How does a binder grip a surface made largely of alanines, leucines and exposed backbone, with charges scattered around its rim? That is the problem posed by this site on a nicotinamide-nucleotide amidohydrolase family protein from Gammaproteobacteria, where helices lie beside a strand. Our binder is a nanobody. Every structure and effect here comes from a computer model, and none has been confirmed by experiment.

The target: MVPATDTQQLAAELGALLSRKNWFVTTAESCTGGGIAYYLTAIAGSSAYVDRSFVTYSNKAKQQLLGVRSATLLQFGAVSDETVKEMAAGAALAANAQLAIAVSGIAGPGGGSAG

The starting nanobody: QVQLQESGGGLVAAGGSLRLSCAASGNSISNYVMGWYRQAPGKERELVASITPFGNTIYADSVKGRFTISRDNAKNTVYLAMASLKPEDTAVYYCAANVVEFLGFGIYLRPDYIYWGQGTQVTVSS

The predicted pose of the binder on its target:
Amino acid sequence: MVPATDTQQLAAELGALLSRKNWFVTTAESCTGGGIAYYLTAIAGSSAYVDRSFVTYSNKAKQQLLGVRSATLLQFGAVSDETVKEMAAGAALAANAQLAIAVSGIAGPGGGSAG
Amino acid sequence: QVQLQESGGGLVAAGGSLRLSCAASGNSISNYVMGWYRQAPGKERELVASITPFGNTIYADSVKGRFTISRDNAKNTVYLAMASLKPEDTAVYYCAANVVEFLGFGIYLRPDYIYWGQGTQVTVSS
Repeated sequence: MVPATDTQQLAAELGALLSRKNWFVTTAESCTGGGIAYYLTAIAGSSAYVDRSFVTYSNKAKQQLLGVRSATLLQFGAVSDETVKEMAAGAALAANAQLAIAVSGIAGPGGGSAG
Repeated sequence: QVQLQESGGGLVAAGGSLRLSCAASGNSISNYVMGWYRQAPGKERELVASITPFGNTIYADSVKGRFTISRDNAKNTVYLAMASLKPEDTAVYYCAANVVEFLGFGIYLRPDYIYWGQGTQVTVSS
């Protein structure tokens, strides 16, 4: 687990890079409850590179907000590389962002087995 | 480098249907986000629909339920099926392509490189 201070430093470094590129970042989170967005937006001036983020806990939200296909959810489940790829691609489109970070999984020790 | 050519536009009565095609050449579109945009006179170009390399789609609220974007990678072509057309849908429709990159660990890049077609006119009469 990355300590909170290291995570804050990484978020600041990413923010600086995004500002230099004039890029936006978005997130598509499920089990993290918006934790990635929290660290990104905790940086002063982050409104220059964060417009919106998505917390899509239910399968319906993933479909409606990010365009995740029902066939993907049925075949591979919400915790799968296939679903995460669609979440990230959908978030980038929906937010018109150049960088998207998606996570879907079971939080905590032992989480993320079987998808 | 990808080159895009739209076709299928024209004049149609309100309530009618059209199907736009966007033929791509120069590169396979299999790893591109493909989209349809439109621009009405005096307005900014706006997103209508997009489809990712993975097949998921995003639509503008104004066209949801009426328009369908699809892709046929074997033919290197993207389509926009438009139904229940309204006069407000009158615009030049442009096909667009973005190169994208999935880096693993849920990280996805969509750089600002956008390739545009020349556009096809859709006119919906009352």

Numbering runs sequentially along each chain, without any antibody scheme. The residues we change are the nanobody's, and those they touch are the target's. At the outset, CDR2 lies against the helices and CDR3 follows the strand.

What does I107V/Y108L do to affinity? In CDR3, I107 grazes target L99 and A100, while Y108 rests on A88, A89 and A92 and pairs its backbone with A100. Predicted affinity rises, and this mutant becomes the current lead. V107 remains peripheral and L108 only brushes Q98 and L99, so the thinner contacts do not explain the gain.

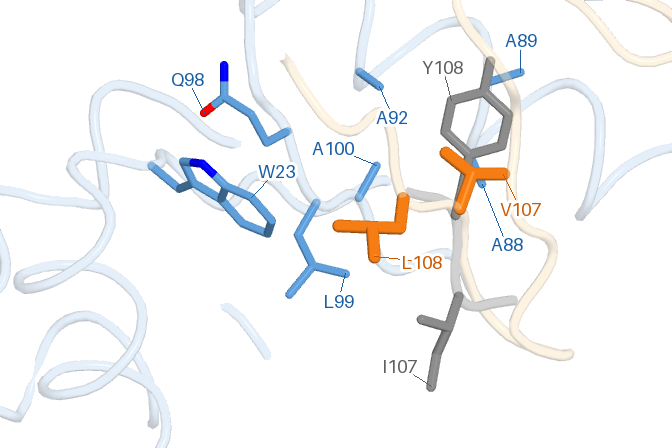
Y108L and I107V near target A88, A89 and A100, with old side chains gray, new ones orange and target residues blue. In every panel, a dashed line is a polar contact in that particular model; some don't hold up in repeat predictions, and the text doesn't count them.

Would F54L/T57S/L103R/F105N mature affinity? In CDR2, F54 touches target K85 and hydrogen-bonds through its backbone to R69, and T57 skims G67. In CDR3, L103 has no steady partner and F105 skims A102. No, predicted affinity stays about flat, so the lead stands. L54 preserves the old contacts and adds E86, suggesting that a ring is dispensable there. N105 gains hydrogen bonds to A102, with no net benefit.

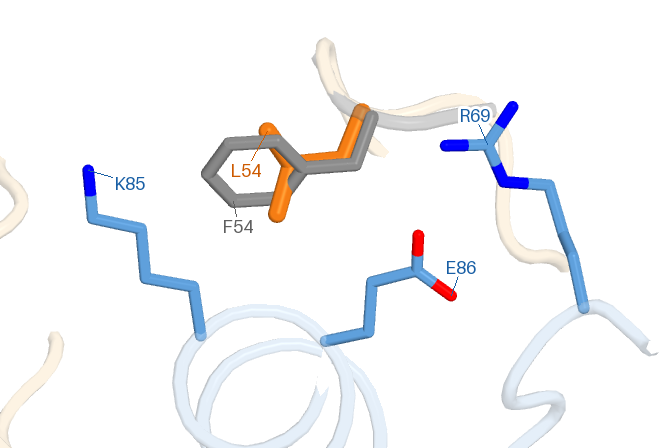
F54L beside target R69, K85 and E86.

What is the verdict on N56Q/F105P/V107I/L109I? N56, in CDR2, hydrogen-bonds to the backbone of target L66 and E86, while the three CDR3 residues only graze the strand region. Favourable: predicted binding improves, and all four changes carry forward, restoring I107. Q56 keeps both bonds, P105 settles on D81 and K85, and I109 reaches W23. Proline may also steady the loop, though the credit cannot be divided.

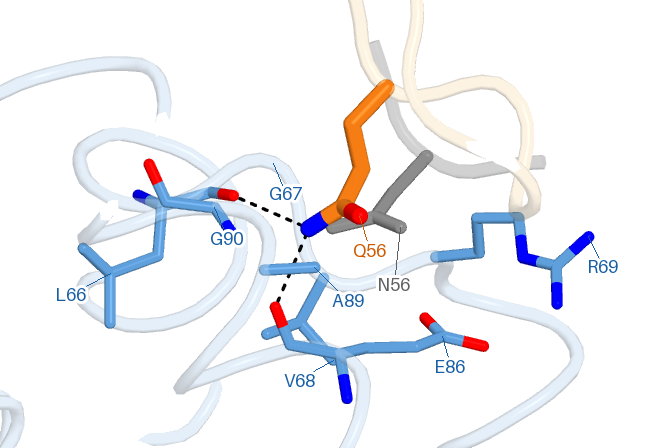
N56Q among target L66, G67 and E86.

How does I58K/E101I/R110P fare against the current lead? I58, in CDR2, lies on target L93, and E101, in CDR3, has no regular partner. R110 hydrogen-bonds to the backbone of A92 and Q98. The mutant is predicted to fare far worse. K58 bonds to L93 and I101 to A100, but P110 loses its hold and the pose shifts. Proline has neither a backbone NH nor arginine's donor groups, making it the likely culprit.

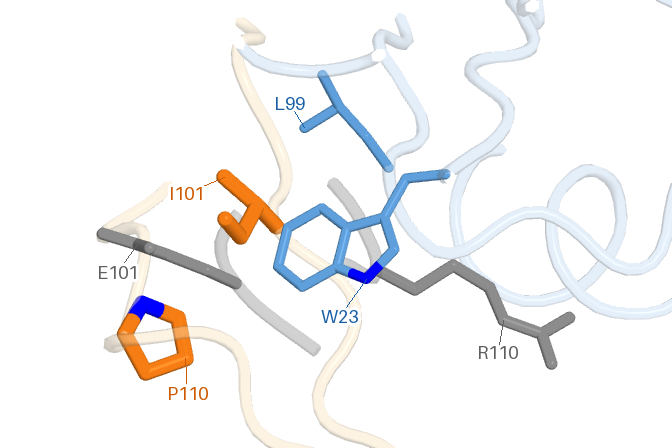
R110P and E101I near target W23 and L99, with the old binder laid onto the new pose.

How does S50G/F102L/G106S/L108F alter the interaction? S50, in CDR2, brushes target L93. In CDR3, F102 lies on K85 and G106 pairs with the backbone of A102, while L108 now sits on A88 and A89 and pairs with A100. The predicted interaction is greatly diminished. Both backbone pairings vanish, and F108 moves over to W23, Q98 and L99. The added bulk may push CDR3 out of alignment with the strand.

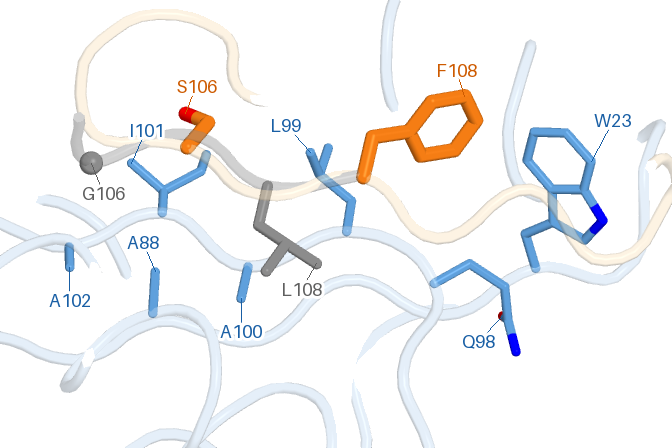
L108F and G106S with target W23, L99, A100 and A102.

What happens to affinity with Q56E/F102W/L108Y/D112T? Q56 holds the target backbone at L66 and E86, F102 touches K85, L108 covers A88 and A89, and D112, late in CDR3, touches Q98. Predicted affinity falls sharply. No reliable pose emerges, so we have no new contacts to read. One possibility is that glutamate, unable to donate hydrogen bonds and placed near E86, is a poor stand-in for glutamine.

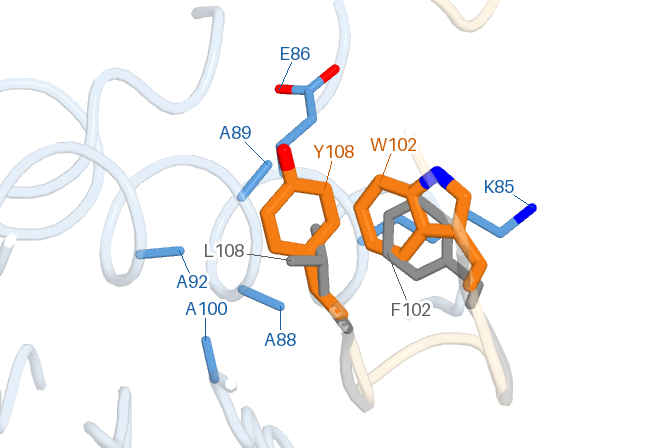
L108Y and F102W near target K85, A88 and A89.

Is F54R/P105Y/P111M an affinity-maturing set? F54 spreads over target K85, E86 and A89, P105 meets D81 and K85, and P111 skims W23 and Q98. No, it badly erodes predicted affinity. The pose shifts, R54 sits close to the like-charged R69, and Y105 only grazes A102. Repulsion and lost packing probably both contribute.

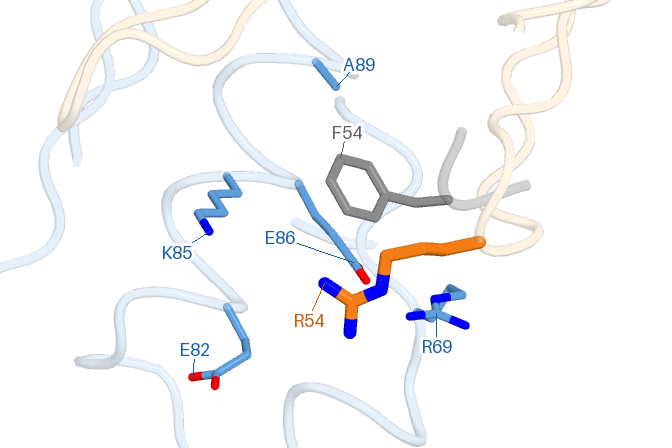
F54R near target R69, K85 and E86.

How should we judge G106N/L108Y/D112L? G106 and L108 pair with the target strand at A102 and A100, and D112 leans on Q98. Unfavourable, with much weaker predicted binding. Both pairings survive and N106 adds V84, but L112 leaves Q98 and the nanobody's R110 loses its bond to A92. Perhaps larger residues fit along the strand only at their neighbours' expense.

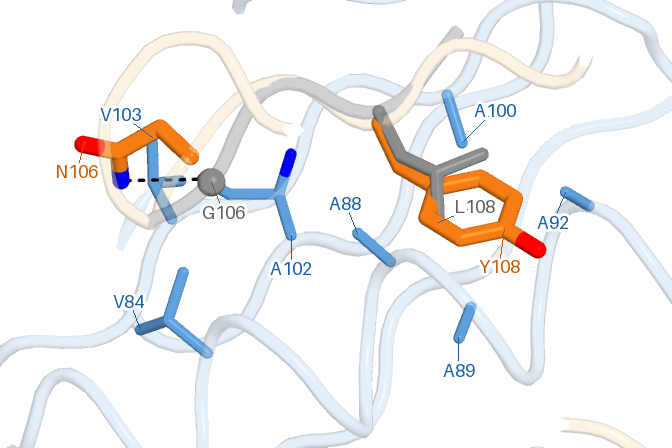
L108Y and G106N with target V84, A88, A100 and A102.

How does Q56I/P105Y/L108E compare with the lead? Q56 bonds to target L66 and E86, P105 rests on D81 and K85, and L108 covers A88 and A89. It fares far worse in the prediction. In a shifted pose, I56 touches G67 and G90 without hydrogen bonding, Y105 pairs with A102, and E108 moves to W23. A carboxylate presumably suits the alanine patch poorly, and isoleucine cannot replace an amide's bonds.

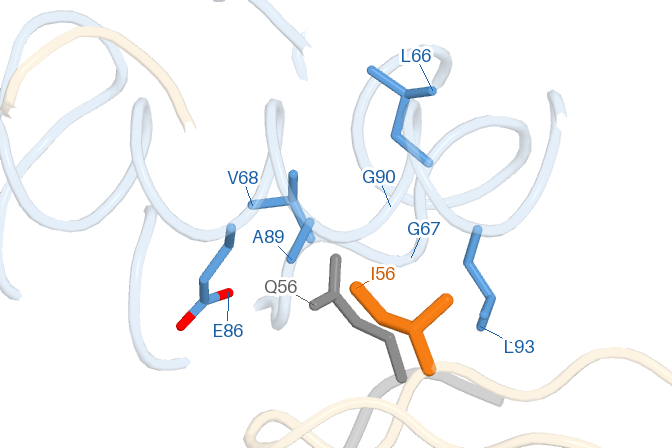
Q56I among target L66, G67, E86 and G90.

What does Q56H/P111L do to the interaction? Q56 bridges the target backbone at L66 and E86, whereas P111 hardly reaches W23 and Q98. The modelled interaction is much diminished. H56 lies against L66 and G67 but makes neither hydrogen bond, and L111 finds no partner. The rigid ring likely cannot reproduce the amide's geometry, although losing the proline could matter too.

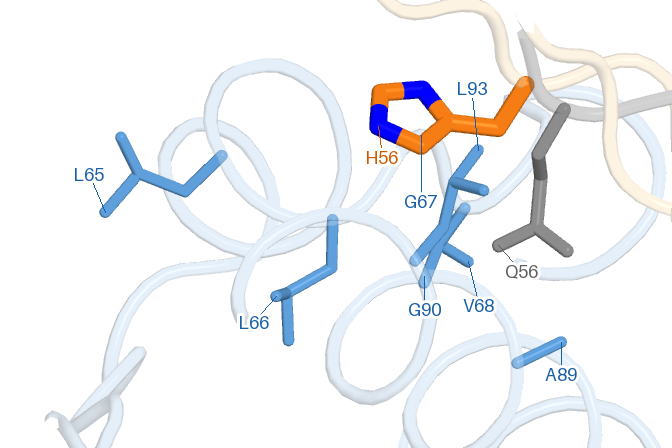
Q56H beside target L66 and G67.

Which way does affinity move with T52N/G106R/I107T/D112S? T52, in CDR2, sits on target A89 and L93. G106 pairs with A102, I107 skims the strand and D112 touches Q98. Predicted affinity drops steeply. R106 keeps the pairing and reaches V84, but N52 makes only glancing contact, S112 leaves Q98, and the nanobody's F54 loses K85 and its bond to R69. The cost seems spread over both loops.

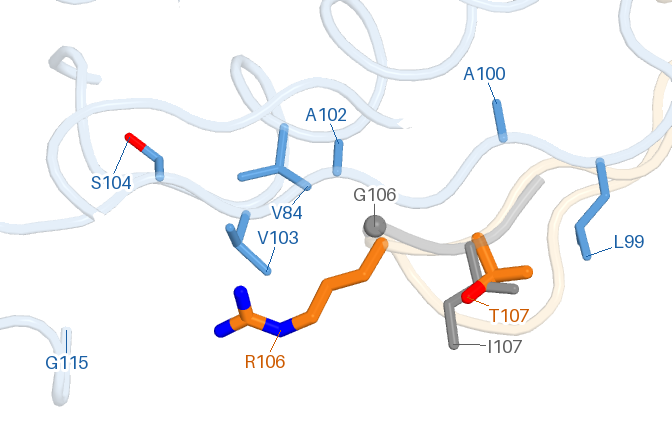
G106R and I107T near target V84, L99, A100 and A102.

Does I58L/F102D/L108F mature affinity? I58 rests on target L93, F102 on K85, and L108 on A88 and A89. No, it erodes predicted affinity. L58 and F108 retain the old contacts, so a ring can fit at 108, but D102 makes no lasting contact. Covering lysine's hydrocarbon stem may be worth more here than offering it an opposite charge.

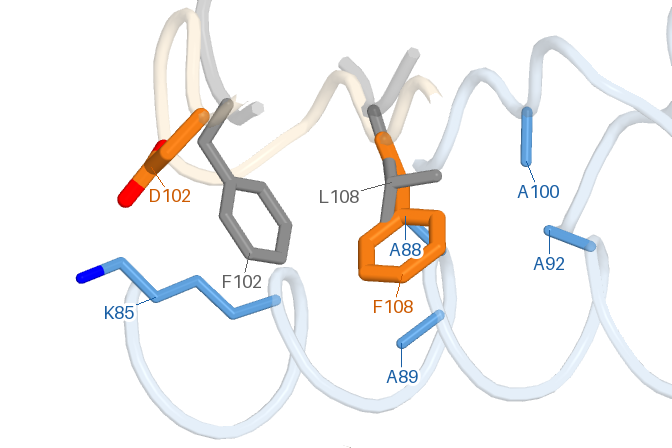
L108F and F102D with target K85, A88 and A89.

What is the verdict on I58K/V99E/G104S? I58 lies against target L93, while V99 and G104, in CDR3, have no steady partners. Favourable: binding is predicted to improve, and this mutant becomes the current lead. K58 still covers L93 and also hydrogen-bonds to its backbone, a plausible source of the gain since E99 and S104 make no steady contact. K58 appeared earlier alongside R110P, which may have masked any benefit.

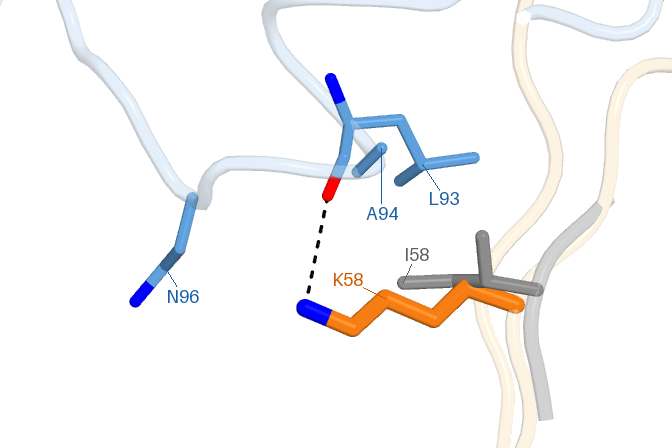
I58K beside target L93, A94 and N96.

How does F54W/K58L fare? F54 now touches target R69, K85, E86 and A89, and K58 both covers and bonds to L93. It is predicted to fare worse. W54 loses K85, and L58 keeps the packing without the hydrogen bond. Either loss could account for the decline.

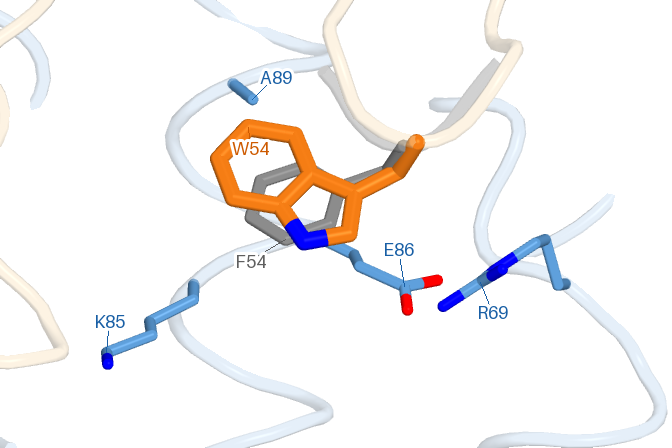
F54W among target R69, K85, E86 and A89.

How does T52M/R110N affect the interaction? T52 touches target L93, and R110 bonds to the backbone of A92 and Q98. The predicted interaction is essentially unaltered, so the lead stays. M52 adds A89, while N110 keeps the Q98 pairing and trades the A92 bond for one to A97. Hydrogen bonding at 110 appears to matter more than charge.

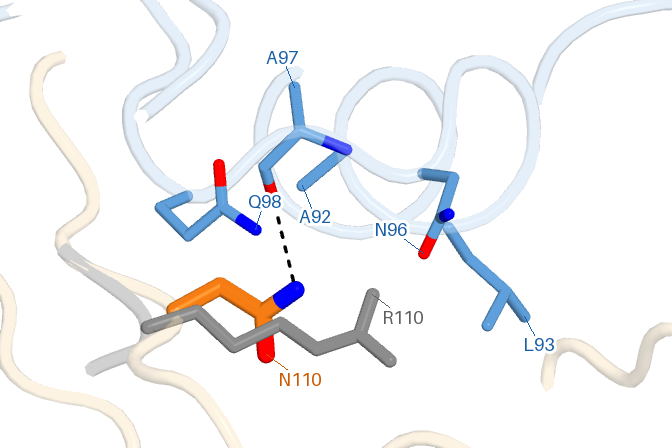
R110N near target A92, A97 and Q98.

The best design overall therefore carries N56Q/I58K/V99E/G104S/F105P/Y108L/L109I. It is predicted to bind far better than the starting nanobody, and its interface is modelled with confidence.

Its sequence: QVQLQESGGGLVAAGGSLRLSCAASGNSISNYVMGWYRQAPGKERELVASITPFGQTKYADSVKGRFTISRDNAKNTVYLAMASLKPEDTAVYYCAANEVEFLSPGILIRPDYIYWGQGTQVTVSS

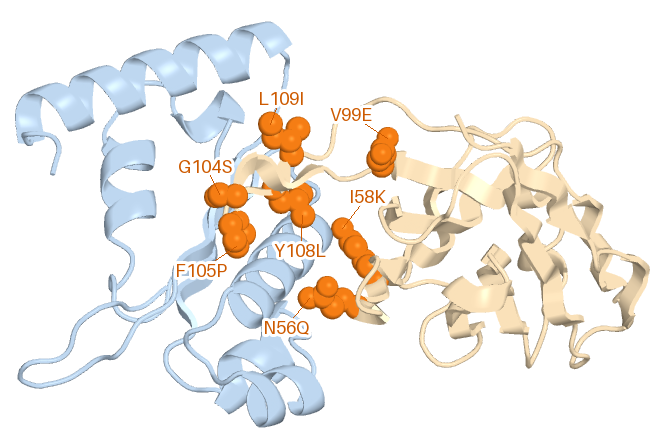
The final complex, with the target pale blue, the binder pale orange and side chains that differ from the start as orange spheres.

So what does this target want? In CDR2, the predictions favor an amide at 56 to bond with the target backbone at L66 and E86, lysine at 58 to cover and bond to L93, and a moderately sized hydrophobe at 54. In CDR3, they favor backbone pairing through G106, L108 and a hydrogen-bonding residue at 110, with L108 covering the target's alanines. Around these, F102 and P105 rest on target K85, I109 meets W23, and D112 holds Q98.

The predictions argue against proline at 110, positive charge at 54, acids at 102 or 108, any side chain at 106, and giving up the amide at 56. Every change is tested in combination, so these remain inferences about what each position needs.